Mutations in a minibinder against a mycobacterial DUF3060 protein

The target is a DUF3060 domain-containing protein from Mycobacteriaceae.

Target sequence: MAGCGQHNNGTVPSSGTSSPTPSTSSTGAQFDIGNTINYVSTGTTTTLDCGDGKSLNVGGFNNTLTVRGTCGTVSIGGGDNKITVDKIDTNINVVGSHNAITYKDGEPKVENLGTGNTINKAG

Starting minibinder: SNAEAIGAFKETALWPRKNLKDVKVHLRAARFNRNIFRQFIDHNGLKDDPMAKEVLREMEEIIKELEAQ

Backbone model:
Amino acid sequence: MAGCGQHNNGTVPSSGTSSPTPSTSSTGAQFDIGNTINYVSTGTTTTLDCGDGKSLNVGGFNNTLTVRGTCGTVSIGGGDNKITVDKIDTNINVVGSHNAITYKDGEPKVENLGTGNTINKAG
Amino acid sequence: SNAEAIGAFKETALWPRKNLKDVKVHLRAARFNRNIFRQFIDHNGLKDDPMAKEVLREMEEIIKELEAQ
């Protein structure tokens, strides 16, 4: 029985070159359902991206959020949040307290059902 | 993590008691945050998680108290 023995320890080099997935530095709850981003946290500073027309719901309090892209509807139900948005196309709905929202572009319908909220277009 | 997220939702339930005096504003905020938490629970399969269940129960109690005023 002639065998051409090759080898081999049977060790296959594993591809161990991948790093751990870098985590985005955000605390609290962020999750997307359909075309809506939900963000609920307390005392955070972070950047969100509506991309090309996603809606955004913000809960919690004392967050400083920078929101890029174009948002369809932005709804705020927390308090003491400071939110800057690149563009809002459809609506802003605020039901919380002492939130400050600034958007740079767009002509959304503004509904303010809360207390002490400030909603301004930058400029 | 889910535990950190559940904690954040709990804080949104407790914050309005200290910071909102208007019952209607408080009720709207409480309902808004509870609805998002229900979606979070469903999205992450947490209906049987004891922490999520307790926080949801607390949020619902606050809403019921406000509705009775």

Every structure and binding outcome here is computed, and none is measured.

Predicted affinity for the variant combining Thr12Leu, Val25Phe and Phe32Trp goes down sharply. The binder can no longer be placed reliably, so there are no new contacts to inspect. Originally, its Thr12 rests on target Val40 and Gly60, its Val25 grazes the surface, and its Phe32 lies across target Val58, Ser75, Ile76, Gly77 and Val95. All three mutations add bulk, which suggests crowding without singling out a cause. The starting design stays.

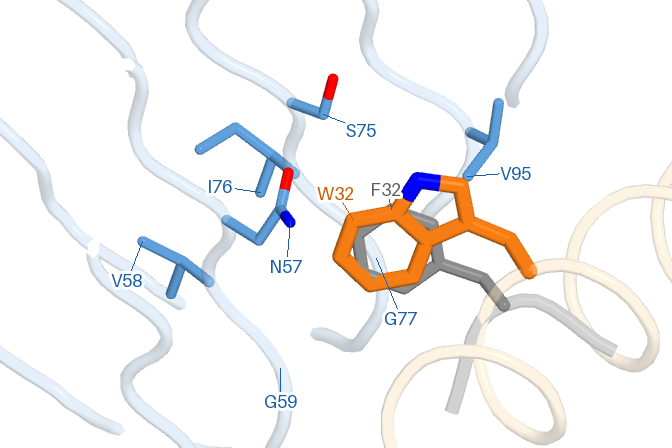
Phe32Trp near target Val58, Ser75, Ile76 and Gly77, with the old side chain gray, the new one orange and target residues blue. The close-ups each come from a single predicted structure, whose polar contacts are dashed; the text goes by what most predictions agree on, which may be fewer bonds.

Pro16Ile with Asn44His is expected to leave the binder holding the target much more tightly. Binder position 16 makes no lasting contact either way, and His44 only brushes target Phe31. Elsewhere, binder Trp15, Val25 and Arg28 gain packing against target Gly78, Gly96 and Leu113, respectively. Proline lacks a backbone hydrogen-bond donor, so removing it may let the first helix settle better, but the two effects cannot be separated. Both mutations are carried forward.

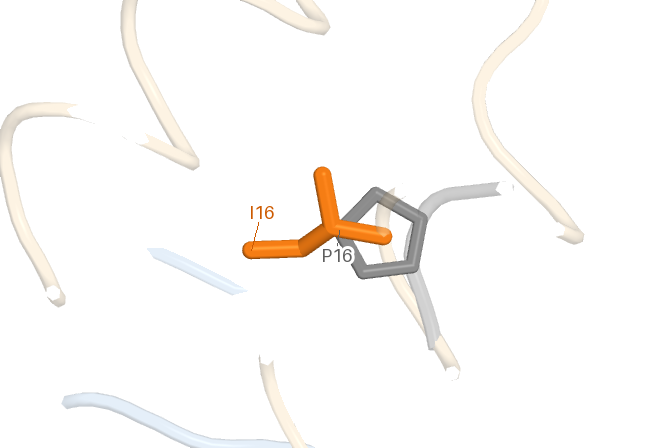
Pro16Ile, with the old binder laid onto the new pose and no target residue near enough to draw.

Let's talk about Met51Arg. It hardly changes predicted binding. Neither side chain engages the target from this spot on the binder's third helix. Binder Ala8 and Phe40 pick up contacts with target Ser41 and Ala29, to no evident benefit, and methionine stays.

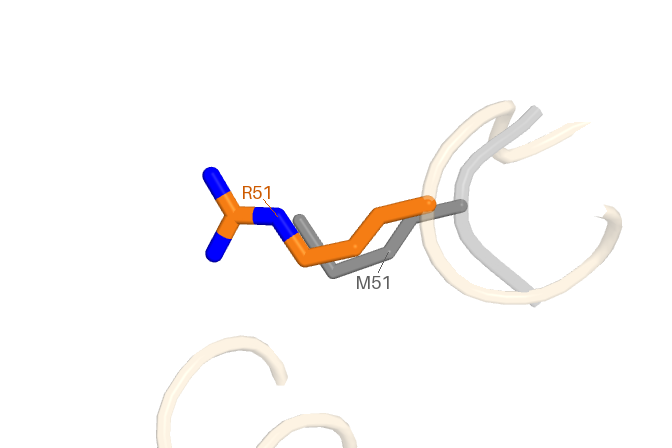
Met51Arg, with no target residue near enough to draw.

The modelled interaction of the variant with Trp15Asn, Ile36Phe and Gln39Leu loses much of its strength against the best design so far. Binder Trp15 covers target Phe61, Gly78 and Gly79, whereas asparagine reaches only Phe61. Binder Phe36 gives up target Val40 and spreads onto Asn57, Val58 and Gly59, while binder Leu39 loosens from target Phe31. Binder Phe32 also loses target Asn57 and Val58, so the new ring may be competing for its space. None of these mutations is kept.

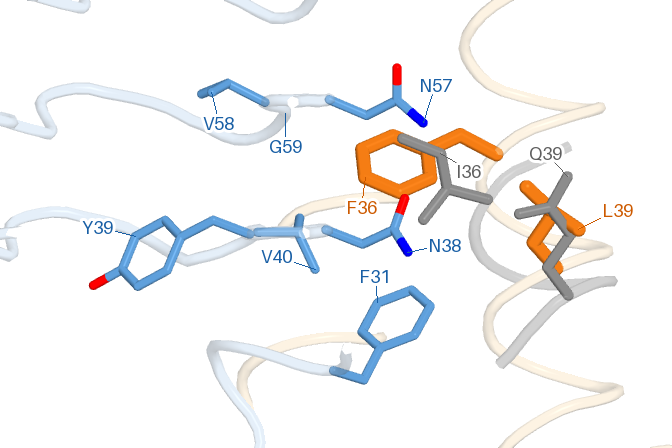
Ile36Phe and Gln39Leu near target Phe31, Asn38, Val40, Asn57 and Val58.

Predicted affinity for the Asn33His variant stays about the same. Binder Asn33 hydrogen-bonds to the backbone of target Gly60 and Gly77. Histidine keeps the Gly60 bond and lies against target Gly59 and Gly77. This looks like an even exchange of hydrogen bonding for packing, and the variant is not adopted.

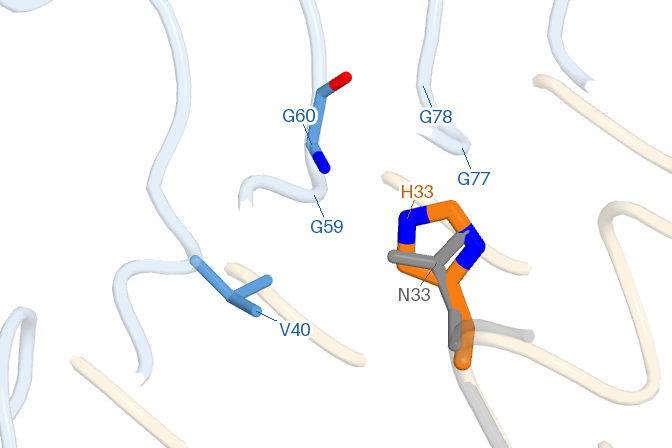
Asn33His near target Gly59, Gly60 and Gly77.

Ser1Ile, Glu11Asn and His44Tyr together are expected to leave the binder attached less tightly. Binder position 1 stays clear of the target, and Tyr44 meets target Phe31 more fully than histidine does. Binder Asn11 touches target Phe61 but loses the glutamate's hydrogen bond to target Thr42. That loss may contribute, though any of the three mutations could be responsible. All are dropped.

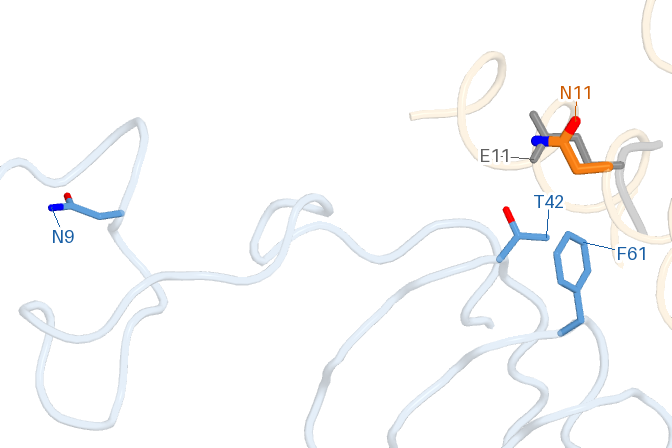
Glu11Asn near target Asn9, Thr42 and Phe61.

Take Phe32Gln with Asp48Gly. The pair badly hurts predicted binding, and no dependable complex emerges. Binder Phe32 spans target strand residues Asn57, Val58, Ser75 to Gly77 and Val95, a surface that flexible, polar glutamine would probably cover poorly. Binder Asp48 sits in a loop with no persistent target contact, but glycine there might loosen the fold. The best design so far stands.

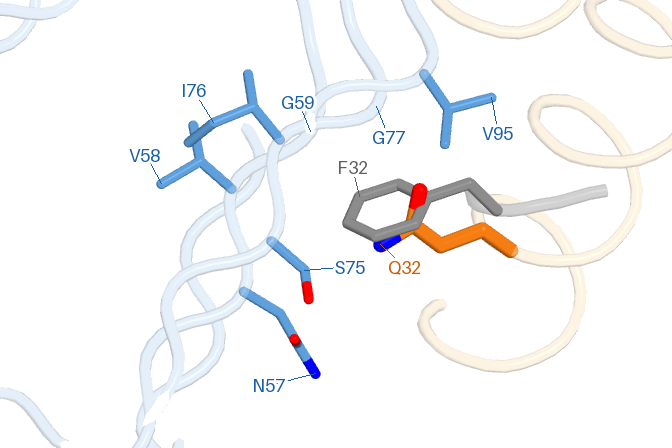
Phe32Gln near target Asn57, Val58, Ser75, Ile76, Gly77 and Val95.

The computed interaction of the variant with Thr12Ile, Val23Pro and Asn33His gains strength over the best design so far. Where binder Thr12 meets only target Gly60, isoleucine also reaches Thr42 and Phe61. Binder position 23 remains off the interface, and His33 again lies on target Gly59 and Gly77. Since Asn33His alone is about neutral, the broader nonpolar contact of Ile12 is a plausible explanation, though the proline may contribute. All three are carried forward.

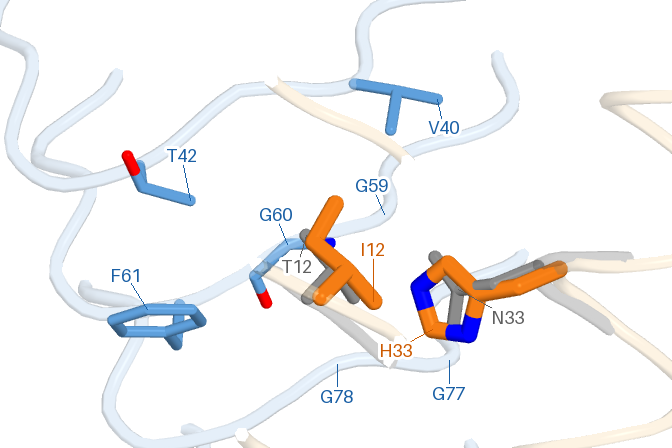
Thr12Ile and Asn33His near target Thr42, Gly59, Gly60, Phe61 and Gly77.

Predicted affinity for the Trp15Ser variant goes down. Serine, on the binder's first helix, still touches target Phe61 but cannot reach Gly78 or Gly79, and binder Glu11 and Ile12 both let go of target Thr42. Glycines leave their backbone open to a broad, flat ring, which is probably why tryptophan suits this loop. Trp15 stays.

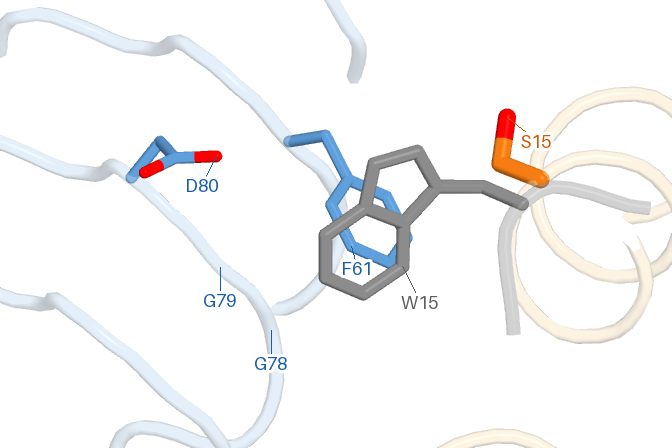
Trp15Ser near target Phe61, Gly78, Gly79 and Asp80.

Ala8Arg with Ala29Ile is predicted to leave the binder gripping less tightly. On the first helix, arginine only skims target Val40, Ser41 and Thr42, as alanine does. On the second, isoleucine trades light contact with target Gly77 and Val95 for packing against Gly96. Binder Ala5 loses target Ala29, and binder Glu11 and Ile12 lose target Thr42, so the added bulk may nudge the first helix away. Both alanines are retained.

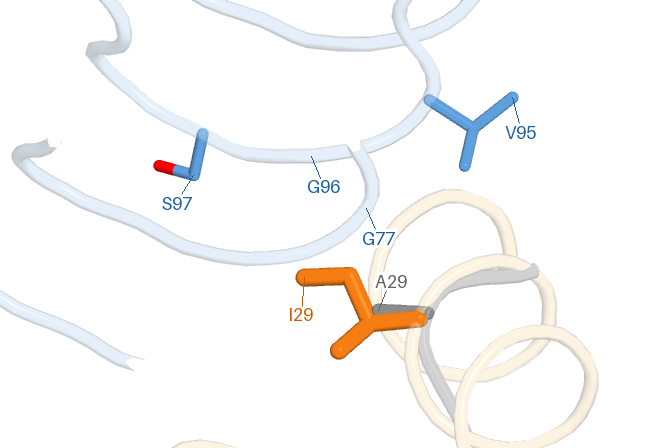
Ala29Ile near target Gly77, Val95, Gly96 and Ser97.

Now consider Ile62Glu. It greatly helps predicted binding, although neither side chain makes a lasting target contact from the third helix. Binder Glu11, Ile12 and Leu20 gain packing with target Phe61, Ser41 and Gly96, respectively, while other contacts disappear, including the bond from binder Glu11 to target Thr42. Glutamate may alter how the helices sit together, but the contacts do not explain so large a gain. The mutation is carried forward.

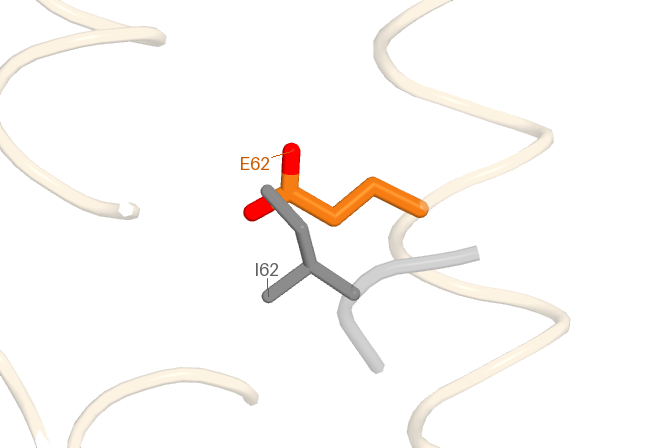
Ile62Glu, with no target residue close enough to show.

The modelled interaction of the variant with Glu4Gln and Ile36His is far weaker than that of the best design so far. Binder position 4 leaves target Ser25 and just grazes Thr27. Binder His36 keeps the isoleucine's partners, target Phe31, Asn38 and Val40, and adds Asn57. A polar ring may be costly to bury against this largely hydrophobic patch, though Glu4Gln could share the blame. Neither is kept.

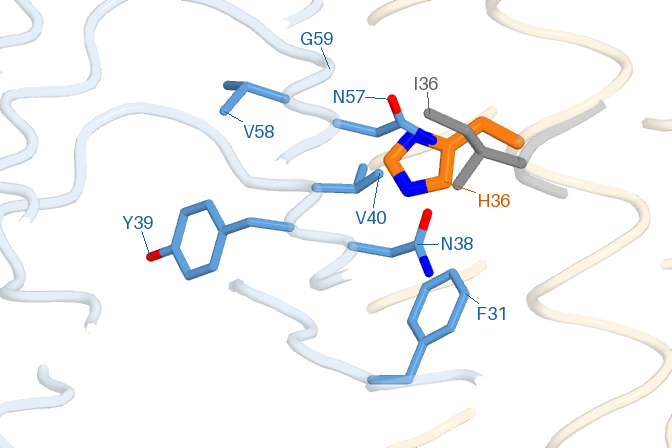
Ile36His near target Phe31, Asn38, Val40 and Asn57.

Predicted affinity for the variant with Ile12Ser, Val25Arg and Gln39Met falls steeply. Serine makes only glancing contacts where binder Ile12 fits against target Ser41, Thr42, Gly60 and Phe61. Binder Arg25 gains a backbone hydrogen bond to target Gly114 but leaves Leu113, and binder Met39 keeps target Ile33 but loses Phe31. The new bond apparently cannot make up for packing lost at several sites, and the variant is set aside.

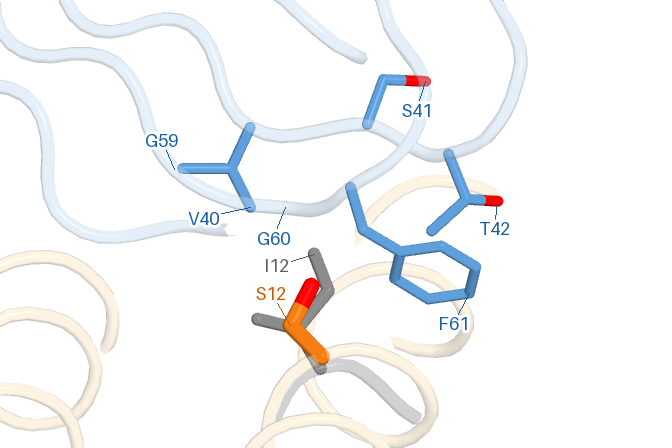
Ile12Ser near target Ser41, Thr42, Gly60 and Phe61.

Lys24Tyr is expected to leave the binder holding on about as tightly. Both side chains merely brush target Leu113 from the second helix, so the ring seems to find little to cover. Binder Val25 and Arg28 lose packing with target Leu113 and Val95, respectively, at no clear cost. Lysine stays.

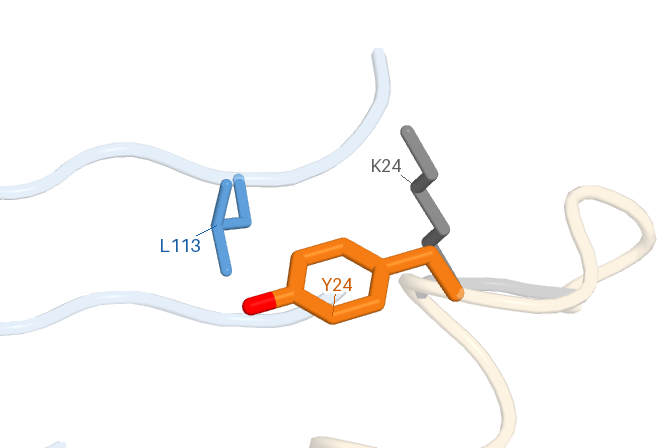
Lys24Tyr beside target Leu113.

Let's look at Ile12Thr, which restores the starting residue. It hurts predicted binding. Threonine keeps target Gly60 and Phe61 but loses Ser41 and Thr42, and the returning hydrogen bond from binder Glu11 to target Thr42 does not compensate. This variant isolates position 12 and supports the idea that the larger, nonpolar isoleucine fills the site better. Ile12 stays.

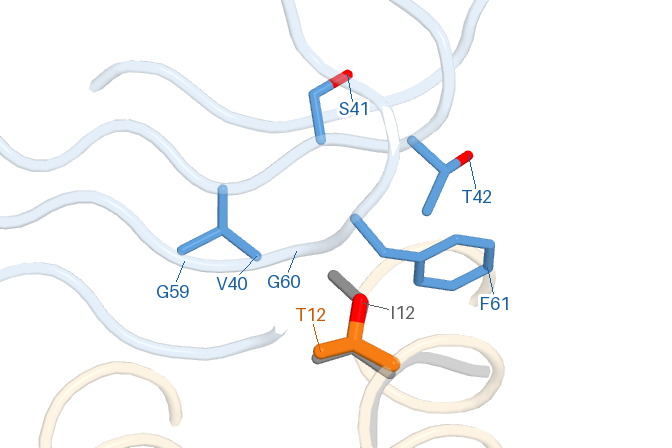
Ile12Thr near target Ser41, Thr42, Gly60 and Phe61.

The computed interaction of the variant with Glu4Ala, Ala5Val and Phe32Tyr loses a great deal of strength against the best design so far. Binder Ala4 gives up target Ser25, while binder Val5 settles onto target Ala29. Binder Tyr32 keeps most of the phenylalanine's packing, loses target Asn57, and hydrogen-bonds to the backbone of target Val58 and Ser75. Binder Ile12, Val25 and Ala29 all shed contacts, so accommodating the hydroxyl may shift the binder, although the first-helix mutations could do so too. None is kept.

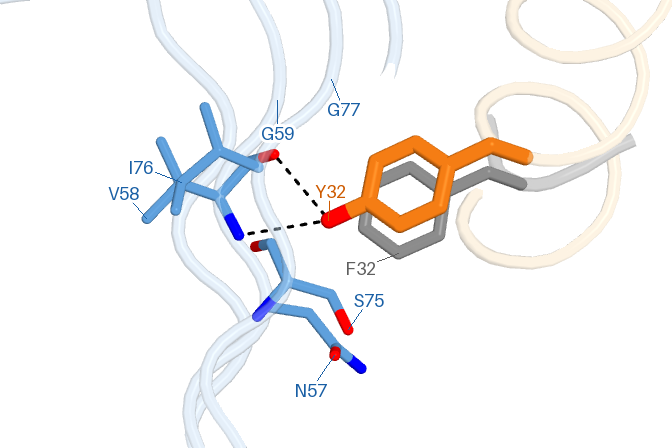
Phe32Tyr near target Asn57, Val58, Ser75, Ile76 and Gly77.

The best design overall is the one reached with Ile62Glu, which also carries Thr12Ile, Pro16Ile, Val23Pro, Asn33His and Asn44His. It is predicted to bind far better than the starting design.

Final sequence: SNAEAIGAFKEIALWIRKNLKDPKVHLRAARFHRNIFRQFIDHHGLKDDPMAKEVLREMEEEIKELEAQ

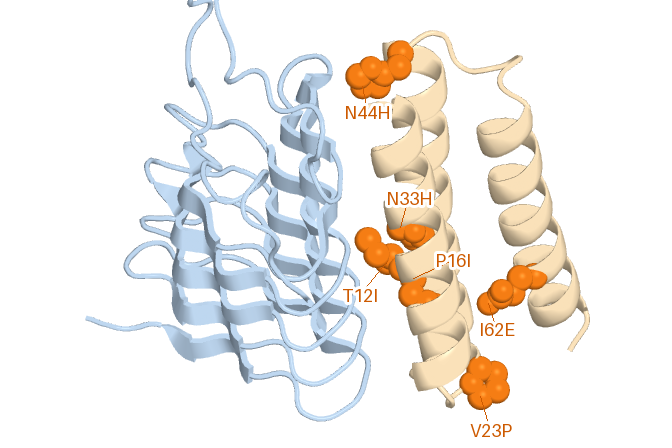
The final complex, with the target pale blue, the binder pale orange and side chains that differ from the start as orange spheres.

The predictions favor a binder that lays aromatic and aliphatic side chains from two helices across the target's strands and glycine-rich loops. On the second helix, that means phenylalanine at 32 over target Asn57, Val58 and Ser75 to Gly77, and isoleucine at 36 against target Phe31, Asn38 and Val40, with binder Gln39, Phe40 and His43 gathered around target Phe31. Every variant altering binder position 32 or 36 fares much worse, though each carries other mutations too. On the first helix, single mutations give firmer support for isoleucine at 12, between target Ser41, Thr42, Gly60 and Phe61, and for tryptophan at 15, over target Phe61, Gly78 and Gly79.

Away from the interface, the predictions favor glutamate at binder position 62, and isoleucine at 16 together with the peripheral histidine at 44. They argue against small polar residues at 12 and 15 and, less cleanly, against added bulk or polarity at 32 and 36, or enlarging the alanines at 8 and 29 together. New hydrogen bonds do not rescue predicted binding in the variants that disturb this packing.